# Reading a nanobody interface on an HMA domain

The surface this nanobody covers is mostly β-strand, with a short stretch of loop, and it mixes hydrophobic side chains with acidic ones. It belongs to an HMA domain-containing protein from Chloroflexota. All structures and binding effects described here come from computation, not from experiment.

Target sequence: MNDPCKIKLVQRIISEEENHKKQHAYLSISGLNCPNCATRVRNALINSIGVTDAIIDHADGLGEVTFNPDLIRPANFVEIVSKAGGDGVHSYSAMLIE

Starting nanobody: QVQLQESGGGLVQAGGSLRLSCAASGNISSIATMGWYRQAPGKEREFVASILNSGYTKYADSVKGRFTISRDNAKNTVYLQMNSLKPEDTAVYYCAVGYRFIRRGGRGADYWGQGTQVTVSS

Residues are numbered sequentially along each chain, without an antibody numbering scheme. Each step makes one mutation in the nanobody and compares the result with the working design, meaning the best so far.

## 1. Tyr56His

Problem: Tyr56, in the binder's CDR2 loop, rests against target Leu62 and Ile97. How does Tyr56His fare?

Solution: It is predicted to bind worse, so tyrosine stays. The variant has no reliable pose. Histidine is smaller and more polar, and probably covers these two hydrophobic side chains less well.

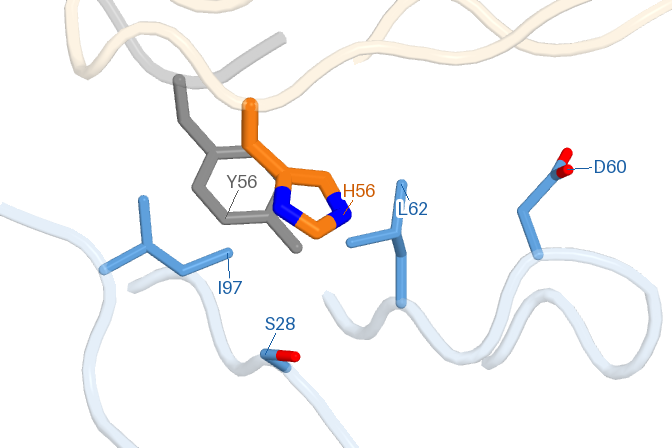
Tyr56His near target Leu62 and Ile97, with the old side chain in gray, the new one in orange and target residues in blue. Each close-up shows one of several predicted models, with close polar atoms joined by dashes; the description keeps to bonds found in a majority of the models.

## 2. Phe101Asn

Problem: Phe101 in CDR3 contacts target Tyr26, Ile55, Asp57, Leu62 and Glu64, and makes a backbone hydrogen bond to Glu64. What does Phe101Asn do?

Solution: Computed binding goes down, and the mutation is dropped. No dependable model of the complex emerges. A small polar amide is likely a poor match for the nonpolar surface formed by Tyr26, Ile55 and Leu62.

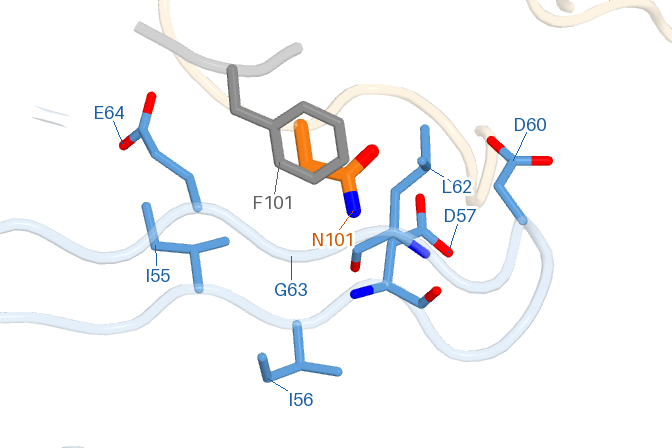
Phe101Asn beside target Ile55, Asp57, Leu62 and Glu64.

## 3. Arg100Tyr

Problem: Arg100 in CDR3 forms salt bridges with target Asp53 and Glu64, hydrogen-bonds to Thr66 and lies against His24. What follows from Arg100Tyr?

Solution: The variant ranks worse, and arginine remains. Its placement on the target is uncertain. Tyrosine can pack and hydrogen-bond, but it has no positive charge to offer the two carboxylates, which may explain the loss.

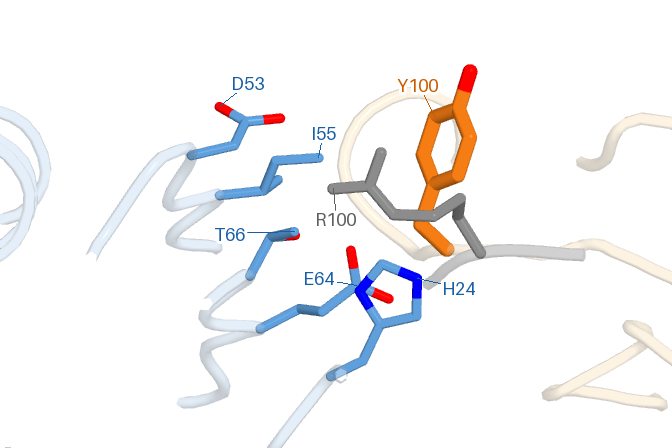
Arg100Tyr with target His24, Asp53, Glu64 and Thr66.

## 4. Lys58Glu

Problem: Lys58 in CDR2 touches target Asp60 and Leu62 and donates a hydrogen bond to the Asp60 backbone. What is the effect of Lys58Glu?

Solution: The mutation is computed to be unfavorable and is set aside. The binder's position cannot be modelled with confidence. Glutamate cannot donate that hydrogen bond, and its negative charge would presumably repel Asp60.

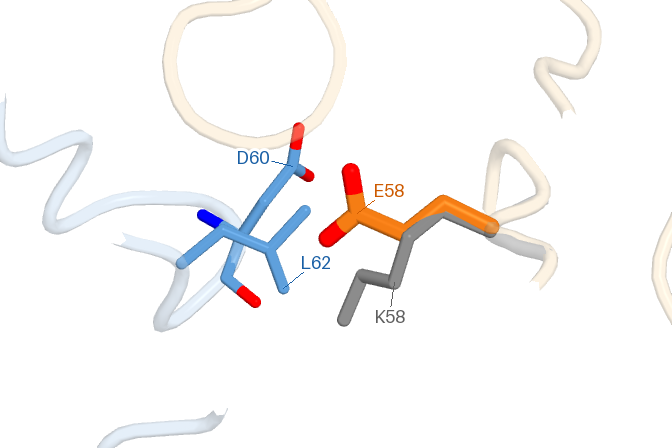
Lys58Glu next to target Asp60 and Leu62.

## 5. Arg103Asn

Problem: Arg103 in CDR3 lies across target Ile55 and Asp57 without forming a salt bridge. How does Arg103Asn compare?

Solution: It ranks worse, leaving the starting sequence as the working design. The predicted pose is unreliable. Asparagine may be too short to cover Ile55, and it also removes a positive charge near Asp57.

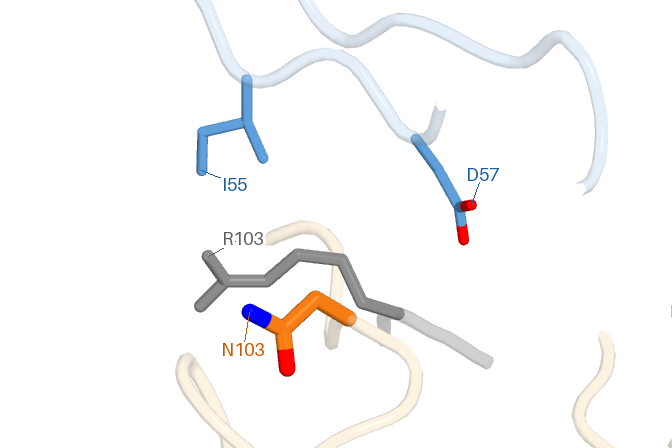
Arg103Asn alongside target Ile55 and Asp57.

## 6. Phe101Leu

Problem: The ring of binder Phe101 sits among target Tyr26, Ile55, Asp57, Leu62 and Glu64. What happens with Phe101Leu?

Solution: Computed binding goes up, and Leu101 joins the working design. Leucine keeps the contacts with Tyr26, Ile55, Leu62 and Glu64, along with the backbone hydrogen bond, and exchanges Asp57 for Gly63. Nearby, binder Arg104 stops packing against Asp60. A compact, branched hydrophobic side chain seems to fit this spot more closely than the ring.

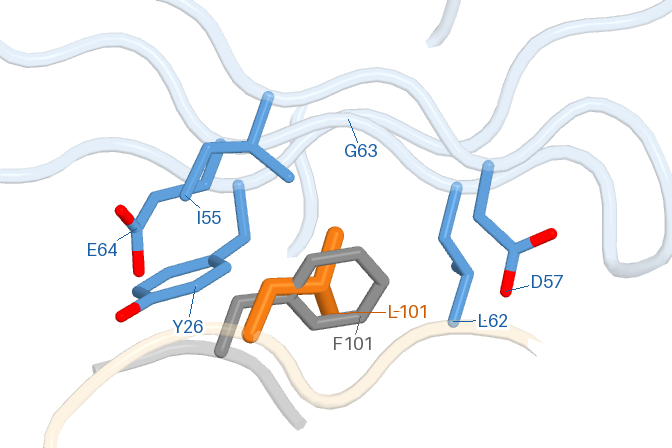
Phe101Leu among target Tyr26, Ile55, Asp57, Leu62, Gly63 and Glu64.

## 7. Arg100Gly

Problem: Binder Arg100 now touches target Ile55 as well as His24, Asp53, Glu64 and Thr66. What does Arg100Gly change?

Solution: The variant is predicted to bind worse and is discarded. Glycine only grazes Tyr26 and Glu64, and both salt bridges and the Thr66 hydrogen bond disappear. Binder Leu101 loses Ile55, while Arg104 regains its packing against Asp60. Together with the tyrosine result, this suggests that the site needs a long, positive side chain.

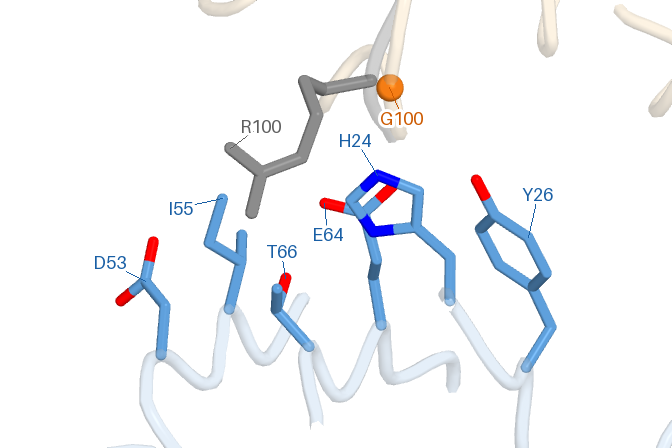
Arg100Gly with target His24, Tyr26, Asp53, Glu64 and Thr66.

## 8. Leu101Ser

Problem: Binder Leu101 nestles against target Tyr26, Ile55, Leu62, Gly63 and Glu64. How does Leu101Ser rank?

Solution: It ranks far worse, so leucine is retained. No trustworthy pose is found. Serine could in principle make the same backbone hydrogen bond to Glu64, so the likelier cause is the loss of hydrophobic bulk.

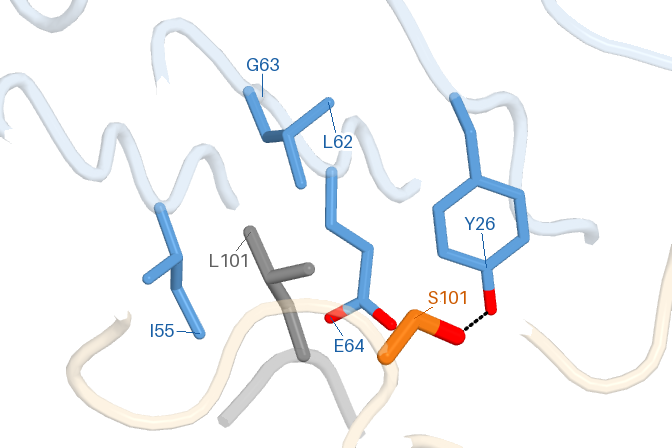
Leu101Ser amid target Tyr26, Ile55, Leu62 and Glu64.

## 9. Leu101Arg

Problem: The contacts of binder Leu101 include both hydrophobic target residues and the acidic Glu64. What comes of Leu101Arg?

Solution: Computed binding falls sharply, and leucine again stays. The complex has no well-defined arrangement. Despite the acids nearby, arginine would probably bury its charge against Ile55 and Leu62. Of the residues tried here, the two nonpolar ones do best.

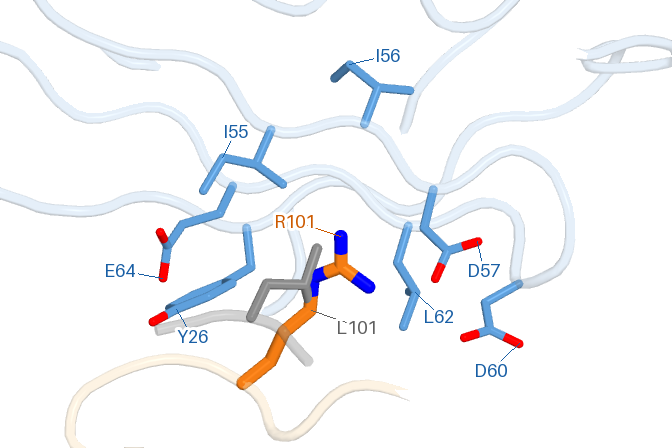
Leu101Arg near target Tyr26, Ile55, Asp57, Leu62 and Glu64.

## 10. Ile102Ser

Problem: Ile102 in CDR3 makes only glancing contact with target Asp57. What is the result of Ile102Ser?

Solution: The mutation is computed to be strongly unfavorable and is not kept. The binder cannot be placed reliably. So small a contact does not explain the result, though isoleucine may help shape the loop that presents binder residues 100 to 104.

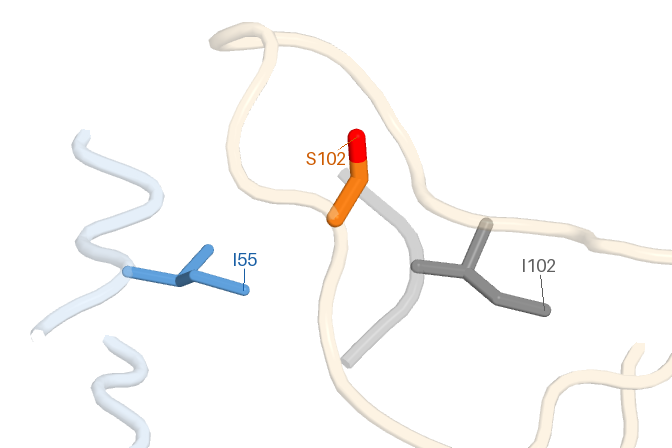
Ile102Ser shown with target Ile55.

## 11. Ala32Leu

Problem: Ala32 in CDR1 just brushes target Tyr26. What does Ala32Leu do to the ranking?

Solution: The variant ranks far worse, and alanine stays. Its binding geometry is unresolved, so the cause is uncertain. Leucine may lack room here, crowding either Tyr26 or the binder's own loops.

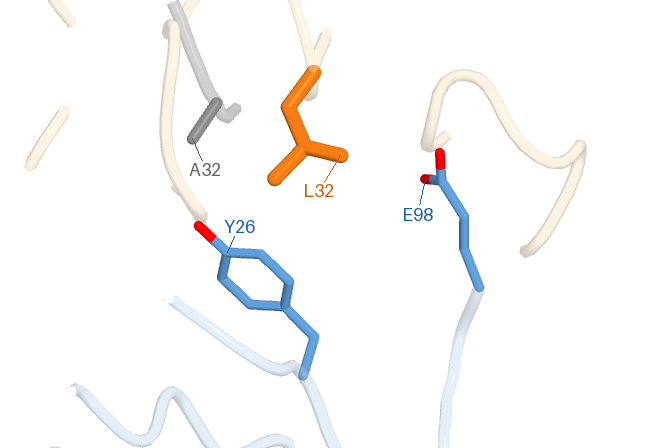
Ala32Leu near target Tyr26 and Glu98.

## 12. Ser54Phe

Problem: Ser54 in CDR2 lightly touches target Ile97 and Glu98. How does Ser54Phe fare?

Solution: It is predicted to bind better, and Phe54 is carried forward. The ring packs against Tyr26, Ile97 and Glu98, while binder Leu52 gives up its contact with Ile97. Phenylalanine likely buries nonpolar surface that serine is too small to cover.

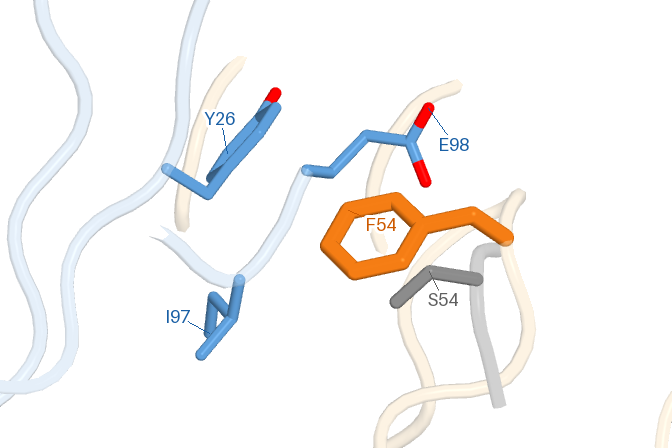
Ser54Phe beside target Tyr26, Ile97 and Glu98.

## 13. Arg104Ile

Problem: Arg104 in CDR3 touches target Ala59 and Asp60, forms a salt bridge with Asp60 and makes a backbone hydrogen bond to Asp57. What follows from Arg104Ile?

Solution: This variant is predicted to bind far worse, so arginine remains. The modelled pose is not dependable. In this working design, Arg104 supplies the only salt bridge to the target's acidic loop, and losing it is a plausible cause.

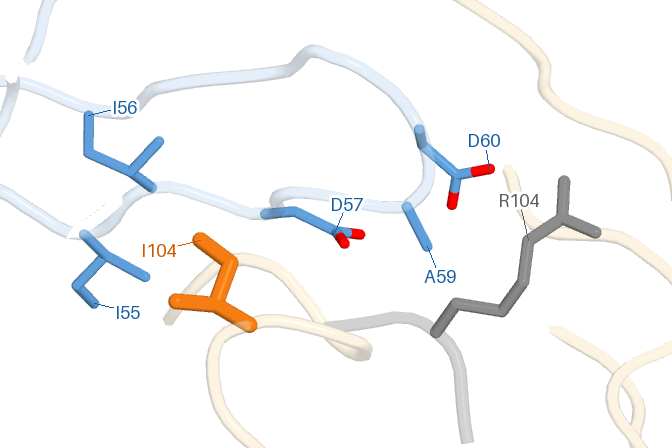
Arg104Ile with target Asp57, Ala59 and Asp60.

## 14. Lys58Arg

Problem: Binder Lys58 now rests against target Asp60 and Leu62, without its earlier hydrogen bond. What is the effect of Lys58Arg?

Solution: The mutation is computed to be favorable and enters the working design. Arginine keeps both contacts and adds salt bridges to Asp57 and Asp60. Its longer reach and broad guanidinium group probably let it engage both acids. The order here, arginine above lysine above glutamate, fits a preference for well-placed positive charge.

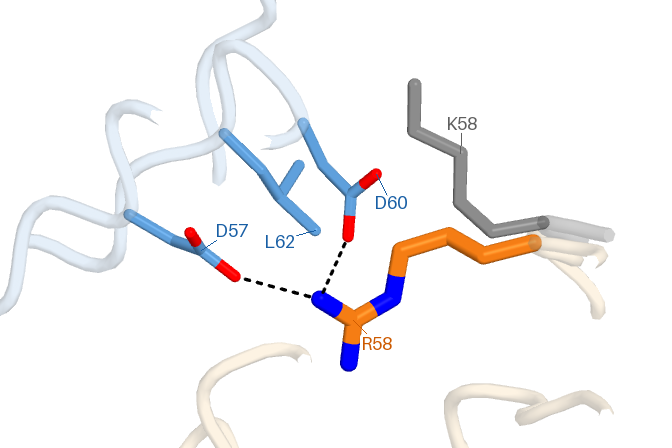
Lys58Arg next to target Asp57, Asp60 and Leu62.

## 15. Ile28Thr

Problem: Ile28 in CDR1 has no persistent contact with the target. How does Ile28Thr compare?

Solution: Computed binding is essentially unchanged, and the working design keeps isoleucine. Threonine makes no lasting contact either, consistent with a position outside the interface.

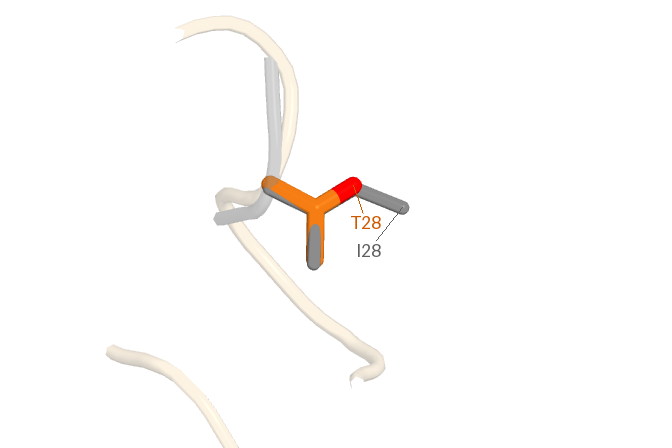
Ile28Thr, with no target residue close enough to be drawn.

## 16. Arg104Ile

Problem: Binder Arg104 touches target Ala59, forms a salt bridge with Asp60 and makes a backbone hydrogen bond to Asp57. With Arg58 present, what does Arg104Ile do?

Solution: It ranks about the same, so Arg104 stays. Isoleucine preserves the backbone hydrogen bond and lies against Ala59 and Asp60, while binder Arg58 loses its packing against Asp60. Only Lys58Arg separates this background from that of step 13. Arg58 probably pairs with the acidic loop well enough to make the charge at 104 dispensable.

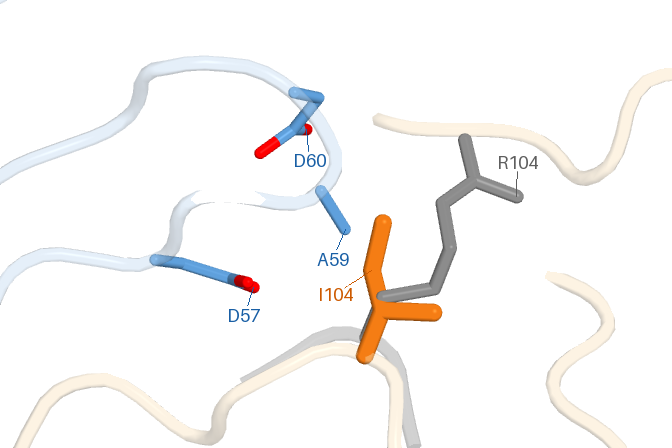
Arg104Ile alongside target Asp57, Ala59 and Asp60.

## The final design

The best design carries Ser54Phe, Lys58Arg and Phe101Leu. It is predicted to bind far better than the starting nanobody, and its interface is modelled with confidence.

Final sequence: QVQLQESGGGLVQAGGSLRLSCAASGNISSIATMGWYRQAPGKEREFVASILNFGYTRYADSVKGRFTISRDNAKNTVYLQMNSLKPEDTAVYYCAVGYRLIRRGGRGADYWGQGTQVTVSS

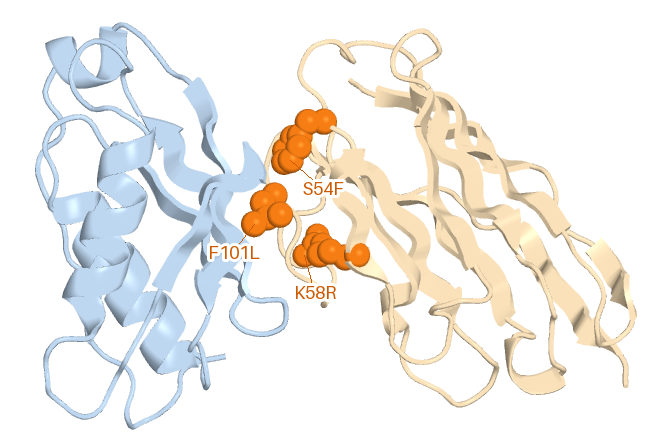
The whole final complex, with the target in pale blue, the binder in pale orange and the side chains that differ from the start as orange spheres.

## What this target wants from a binder

The predictions favor hydrophobic packing flanked by positive charge, supplied by CDR2 and CDR3. Binder position 101 needs a nonpolar side chain against target Ile55, Leu62 and Gly63, with leucine preferred to phenylalanine and a backbone hydrogen bond to Glu64. Phenylalanine at 54 and tyrosine at 56 cover target Tyr26, Leu62 and Ile97 between them, with binder Leu52 also resting on Tyr26.

For the target's acids, the predictions favor arginine: at binder position 100 for Asp53 and Glu64, at 58 for Asp57 and Asp60, and at 103 across Ile55 and Asp57. Arg104 also pairs with Asp60, but can give way to isoleucine once Arg58 is present.

The changes to avoid are polar or charged residues at 101, negative charge at 58, histidine at 56 and loss of arginine at 100 or 103. Light contact does not make a position free to change: serine at 102 and leucine at 32 both carry large predicted penalties.